Side-chain changes in a minibinder against a DUF4259 domain-containing protein

The target was a bacterial DUF4259 domain-containing protein.

Target sequence: MGMWAYEPWDNDEAADWYGDLMDQTRLREAWLEGINQDPGDSPGVVRAAGALFVMLGRVYVWPITTFDEDLERAIAALSRVAECDEYKESPELIELVTKEIEELKSRRKNNSDNASPSIPASAKPWWKFW

Starting binder sequence: SEKEVLLKLFKFVIDVLIAENEDITFEDIMRFLRSLKNFYQKFYSPEILEEVWERAREYAERRMEERQ

The two are predicted to dock like this:
Amino acid sequence: MGMWAYEPWDNDEAADWYGDLMDQTRLREAWLEGINQDPGDSPGVVRAAGALFVMLGRVYVWPITTFDEDLERAIAALSRVAECDEYKESPELIELVTKEIEELKSRRKNNSDNASPSIPASAKPWWKFW
Amino acid sequence: SEKEVLLKLFKFVIDVLIAENEDITFEDIMRFLRSLKNFYQKFYSPEILEEVWERAREYAERRMEERQ
């Protein structure tokens, strides 16, 4: 097979594989241990959990029954990170986190037929400051 | 085994990080993997986590060398 129409995870076979992987590794439970921490105490851990959701918080990868709830959880957590002392004094970090937040907001179900939240982060890499 | 399944997840994360980010460094990858390992501290013994982490590190090294 030559070209994919979408990202490698945008098909039924890949979605089944990722669902099994997430279940077998208890990924959501582990992710909750990170995303629920206090950004005032552990902004790097919370940011990493948010970035994990940016990568894997997609309709065909993340469990559909919890997706909308976890999406809002990630948005809220990253918003709190952007207000932490380590981040608010760095325009580069603020820009990166803001882009991550906007990407996640674009994945909301009520933002109509958002069909392509899979676009990677822009020119600035989101992993640089964790 | 549970080690192999968790390693599969770590490798998948490495592959996504490399594929979506052309200028990511090995140090950036390992920093992210340390966070991922910490997320699993309550779910796996330290011995399992260290083995998975070391094998994932070796995988990341190979992938970064291949990109050169």

All structures and changes in binding were predicted computationally, and none was confirmed by measurement.

The first step, F32→L in the binder's second helix, gave a variant predicted to lose affinity, so the starting design remained the baseline. F32 had rested against target L52, M55 and W130, whereas leucine reached only W130. Despite new contacts elsewhere, the smaller side chain probably left this hydrophobic patch underfilled.

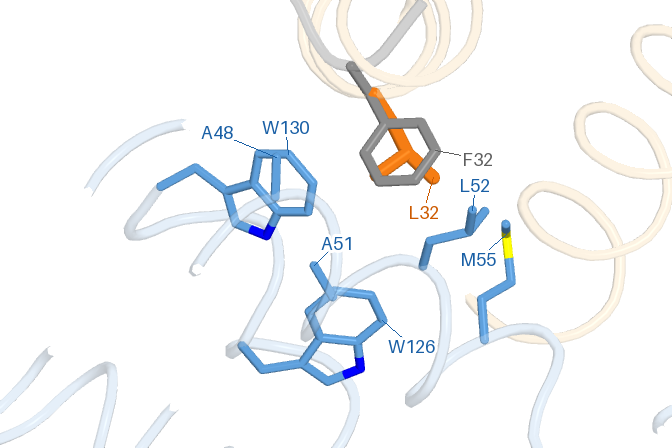
The binder's F32→L swap, with the old side chain in gray, the new one in orange, and target residues including L52, M55 and W130 in blue. Throughout, dashed lines are the polar contacts of just the one model drawn; the discussion ignores those that don't recur across predictions.

With N21→W in the binder's loop, the modelled complex was less stable, and the swap was dropped. Asparagine had lain against target W127, but tryptophan found no lasting partner, so its large ring apparently added no useful surface.

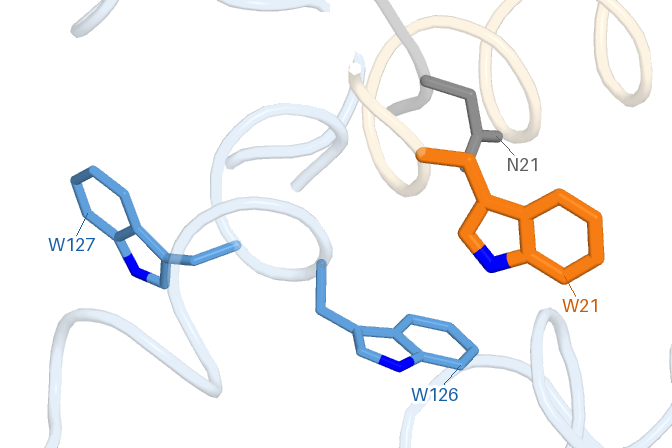
N21→W beside target W126 and W127.

The next step paired V5→A in the first helix with D23→F in the loop; predicted binding rose, and both entered the baseline. Alanine kept valine's contact with target Q24. D23 had grazed target W127 and K128, and phenylalanine grazed only W127. These contacts did not explain the gain, and neither swap could be credited alone.

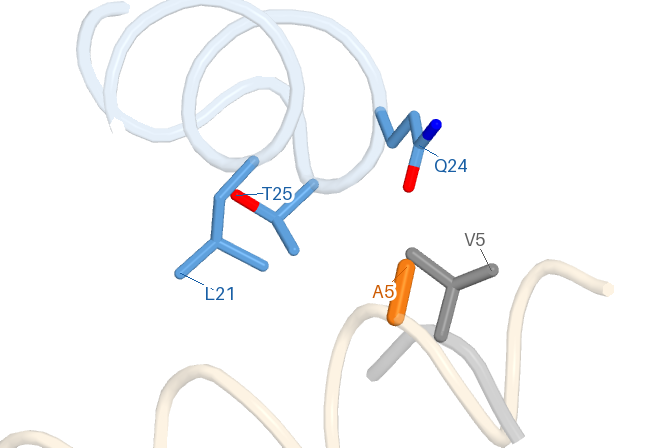
V5→A with target L21, Q24 and T25.

The variant carrying D15→M and N21→V lost predicted affinity and was set aside. Position 15, in the first helix, had no persistent target contact in either form, and valine met target W127 as asparagine had. The contacts left the loss unexplained.

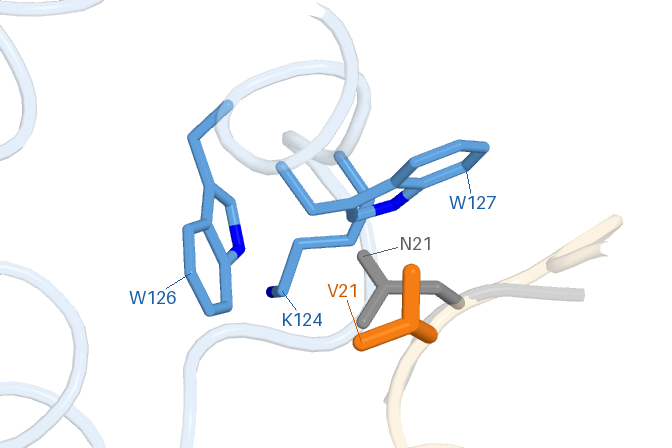
N21→V near target K124, W126 and W127.

When the second helix acquired Y40→F, the computed complex was far less stable, and tyrosine was retained. Both rings sat against target T25, L27 and A30, but only tyrosine hydrogen-bonded to the side chain and backbone of T25. Binder Y44 picked up a bond to that backbone without rescuing the variant, which suggested that the Y40 hydroxyl was an important anchor.

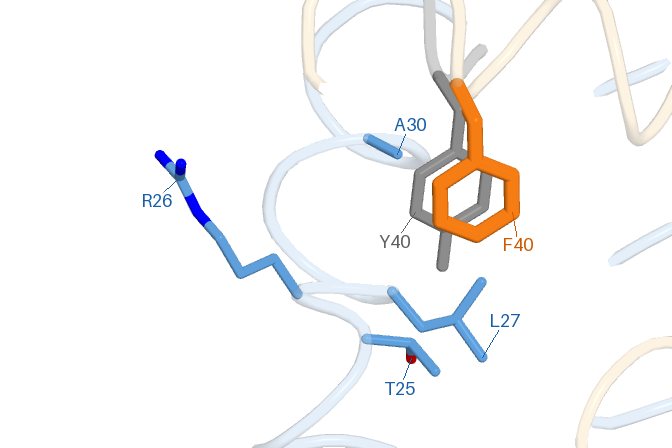
Y40→F among target T25, R26, L27 and A30.

D28→L was tried in the second helix; binding dropped sharply in the model, and the baseline stood. Aspartate had leaned on target W127, whereas leucine held no stable contact. The binder shifted, bringing its F32 against target A51, so D28 may have helped to set its orientation.

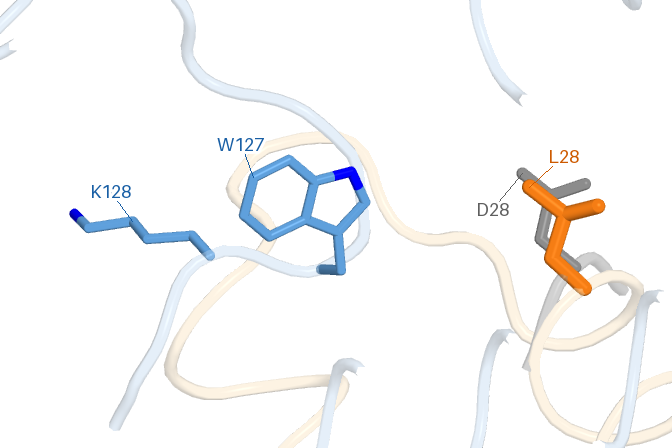
D28→L with target W127 and K128.

The N21→L variant was predicted to lose much affinity and was discarded. This loop residue left target W127 for A51 as the binder moved, and binder F32 and K42 no longer packed against target M55 and E33, respectively. The new hydrophobic contact seemingly came at the expense of better ones.

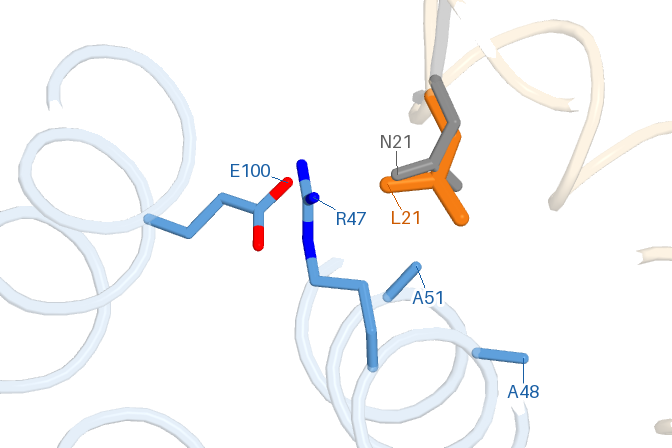
N21→L, with the old binder laid onto the new pose, near target R47, A48, A51 and E100.

With A5→L and L6→K in the first helix, the modelled complex was far less stable, and neither was kept. A5 and L6 had touched target Q24 and T25, but the variant could not be placed reliably. Added bulk or charge at this spot might have been responsible, although the two swaps were not separated.

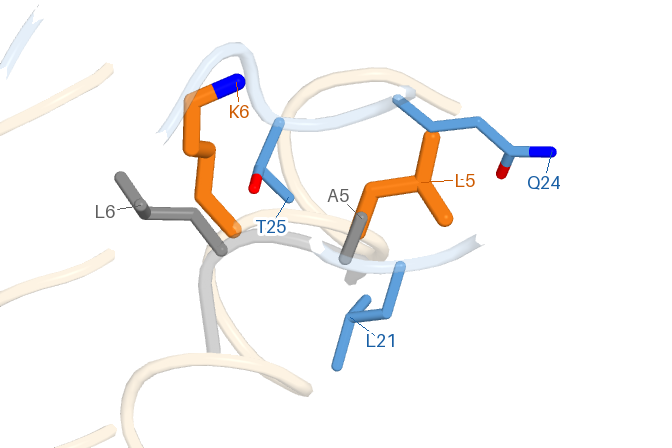
A5→L and L6→K beside target L21, Q24 and T25.

The following step tried F39→M in the second helix; predicted binding rose greatly, and the swap joined the baseline. Phenylalanine had contacted target A30, G34, A48, A49 and L52. Methionine kept the alanine contacts, while binder S35 and N38 gained contact with target V45. A flexible, unbranched chain plausibly fitted among these small residues better than a rigid ring, letting the helix settle closer.

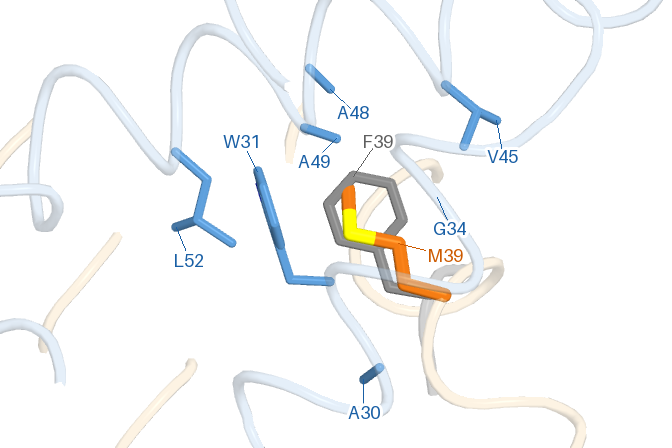
F39→M among target A30, G34, V45, A48, A49 and L52.

The variant combining A5→N and L6→S lost computed affinity and was not carried forward. A5 had only brushed target L21, Q24 and T25, and asparagine sat more firmly against Q24. Serine, like leucine, just reached target T25. The pair may have made this end of the first helix too polar or less inclined to stay helical.

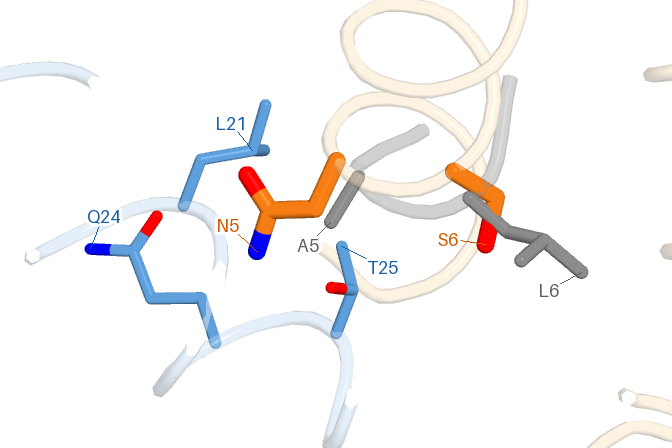
A5→N and L6→S near target L21, Q24 and T25.

Once the binder acquired N21→Y and M39→H, the predicted complex was far less stable, and both were rejected. N21 had met target W127 and M39 had met target A30, A48 and A49, but the variant yielded no dependable binding arrangement. A polar ring would probably suit those alanines poorly, though the loop swap could also have contributed.

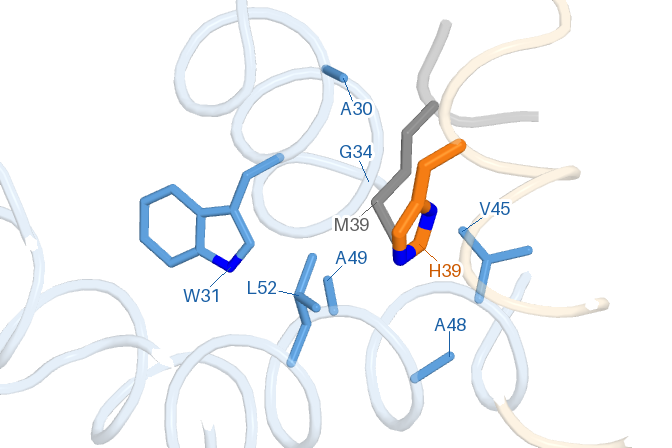
M39→H with target A30, G34, V45, A48 and A49.

K8→R was tried in the first helix; modelled binding held about steady, and the baseline kept lysine. Lysine had lain along target W17 and L21, whereas arginine skimmed L21 and Q24. Both are long and positively charged, and the difference in packing appeared to matter little.

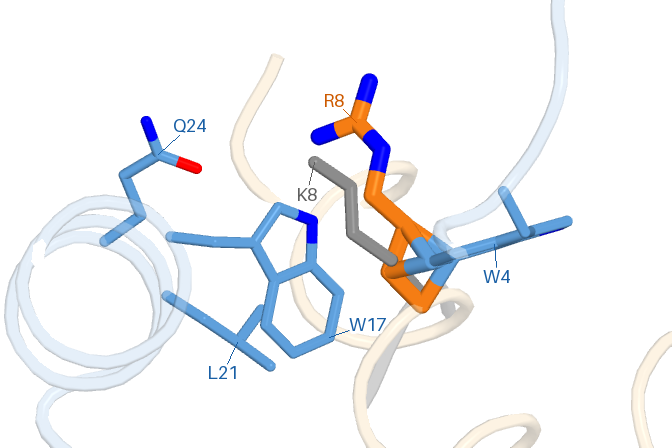
K8→R beside target W17, L21 and Q24.

The L6→Y variant showed a large predicted loss of affinity, and leucine stayed. Either side chain made only glancing contact with target T25, while binder R31 lost its contact with target W130. The local contacts offered no clear cause, but every variant that replaced this first-helix leucine had fared worse.

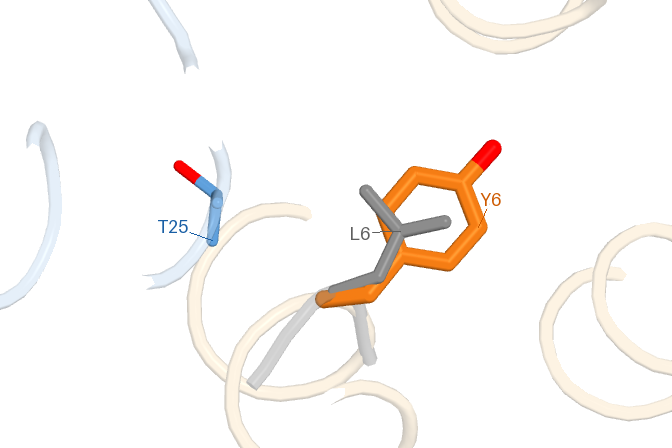
L6→Y next to target T25.

With L17→Q in the first helix, the computed complex was more stable, and this design became the baseline. Leucine had contacted target M55, W126 and W130, whereas glutamine only brushed M55. Binder V13 gained contact with target M55, while binder N21 and I24 released target W127 and binder R31 released W130. The gain was not readily explained, but it suggested that contact with these tryptophans was dispensable.

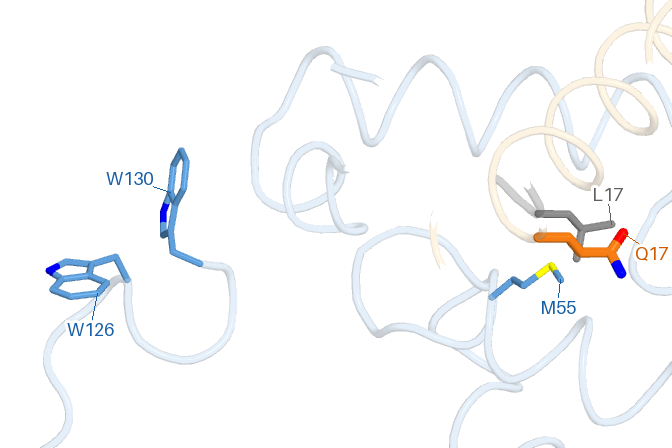
L17→Q with target M55, W126 and W130.

L9→S and F43→Q were tried together; binding fell steeply in the model, and the baseline was unchanged. L9 in the first helix had nestled against target L21, T25 and L27, and F43 in the second had covered target R26, E29, A30 and E33. No trustworthy placement emerged, perhaps because each helix had given up a hydrophobic support, though their shares in the loss were unknown.

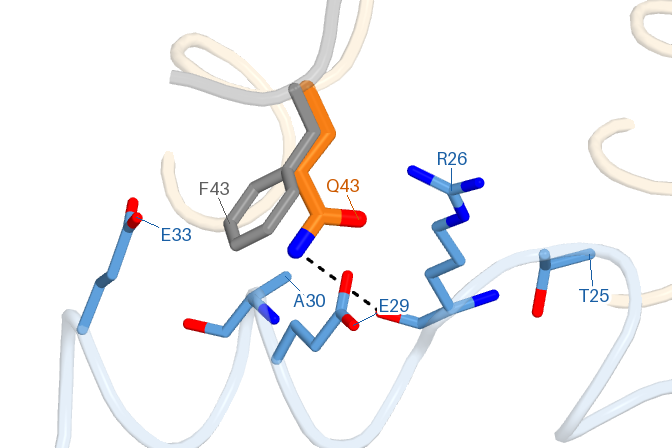
F43→Q among target R26, E29, A30 and E33.

The variant with K8→L and E20→L, both in the first helix, lost predicted affinity and was dropped. K8 had grazed target L21, and E20 had lacked a steady partner. The leucine at position 8 engaged target W17 and L21, and that at position 20 engaged target W127. Binder Y40 gained target L27, but binder V13 lost target M55. The added hydrophobic contact brought no net benefit, for reasons that remained unclear.

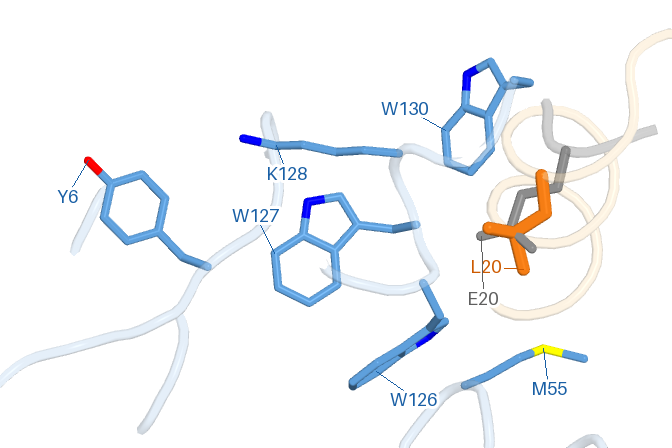
E20→L near target M55, W126, W127 and W130.

The best design overall carried V5→A, L17→Q, D23→F and F39→M. It was predicted to bind far better than the start, through a confidently modelled interface.

Final binder sequence: SEKEALLKLFKFVIDVQIAENEFITFEDIMRFLRSLKNMYQKFYSPEILEEVWERAREYAERRMEERQ

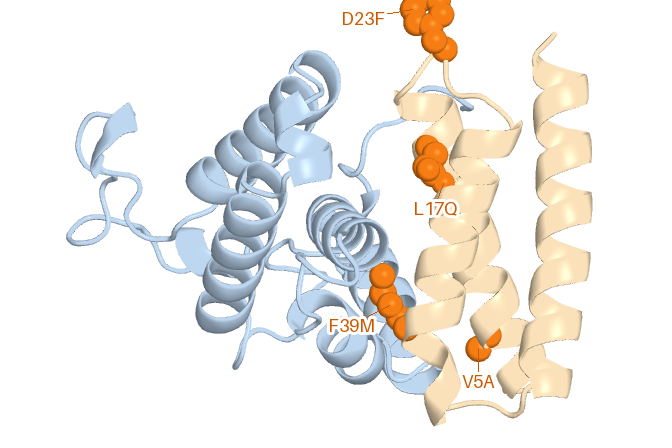
The final complex, with the target in pale blue, the binder in pale orange and the side chains that differ from the start as orange spheres.

The predictions favored a binder that laid a mostly hydrophobic face against the target's helices. On its first helix, a small A5 and an aliphatic L6 met target Q24 and T25, L9 met target L21, T25 and L27, aromatic F12 met target Y18 and L56, and V13 and V16 met target M55. On its second, they favored phenylalanine over leucine at 32, against target L52 and M55, a flexible methionine at 39, against the target's alanines, and tyrosine at 40, with its hydroxyl bonded to target T25. Binder F43 covered the target stretch from R26 to E33, K42 formed a salt bridge with target E33, and S35 and N38 lay against target V45, with N38 also hydrogen-bonding to target Q37.

The models disfavored removing the binder's Y40 hydroxyl, shrinking F32, placing a ring at 39 or making L9 and F43 polar together. They also disfavored every variant tested that replaced binder L6, N21 or D28, and gave no support to adding hydrophobic contact with the tryptophans near the target's C-terminus.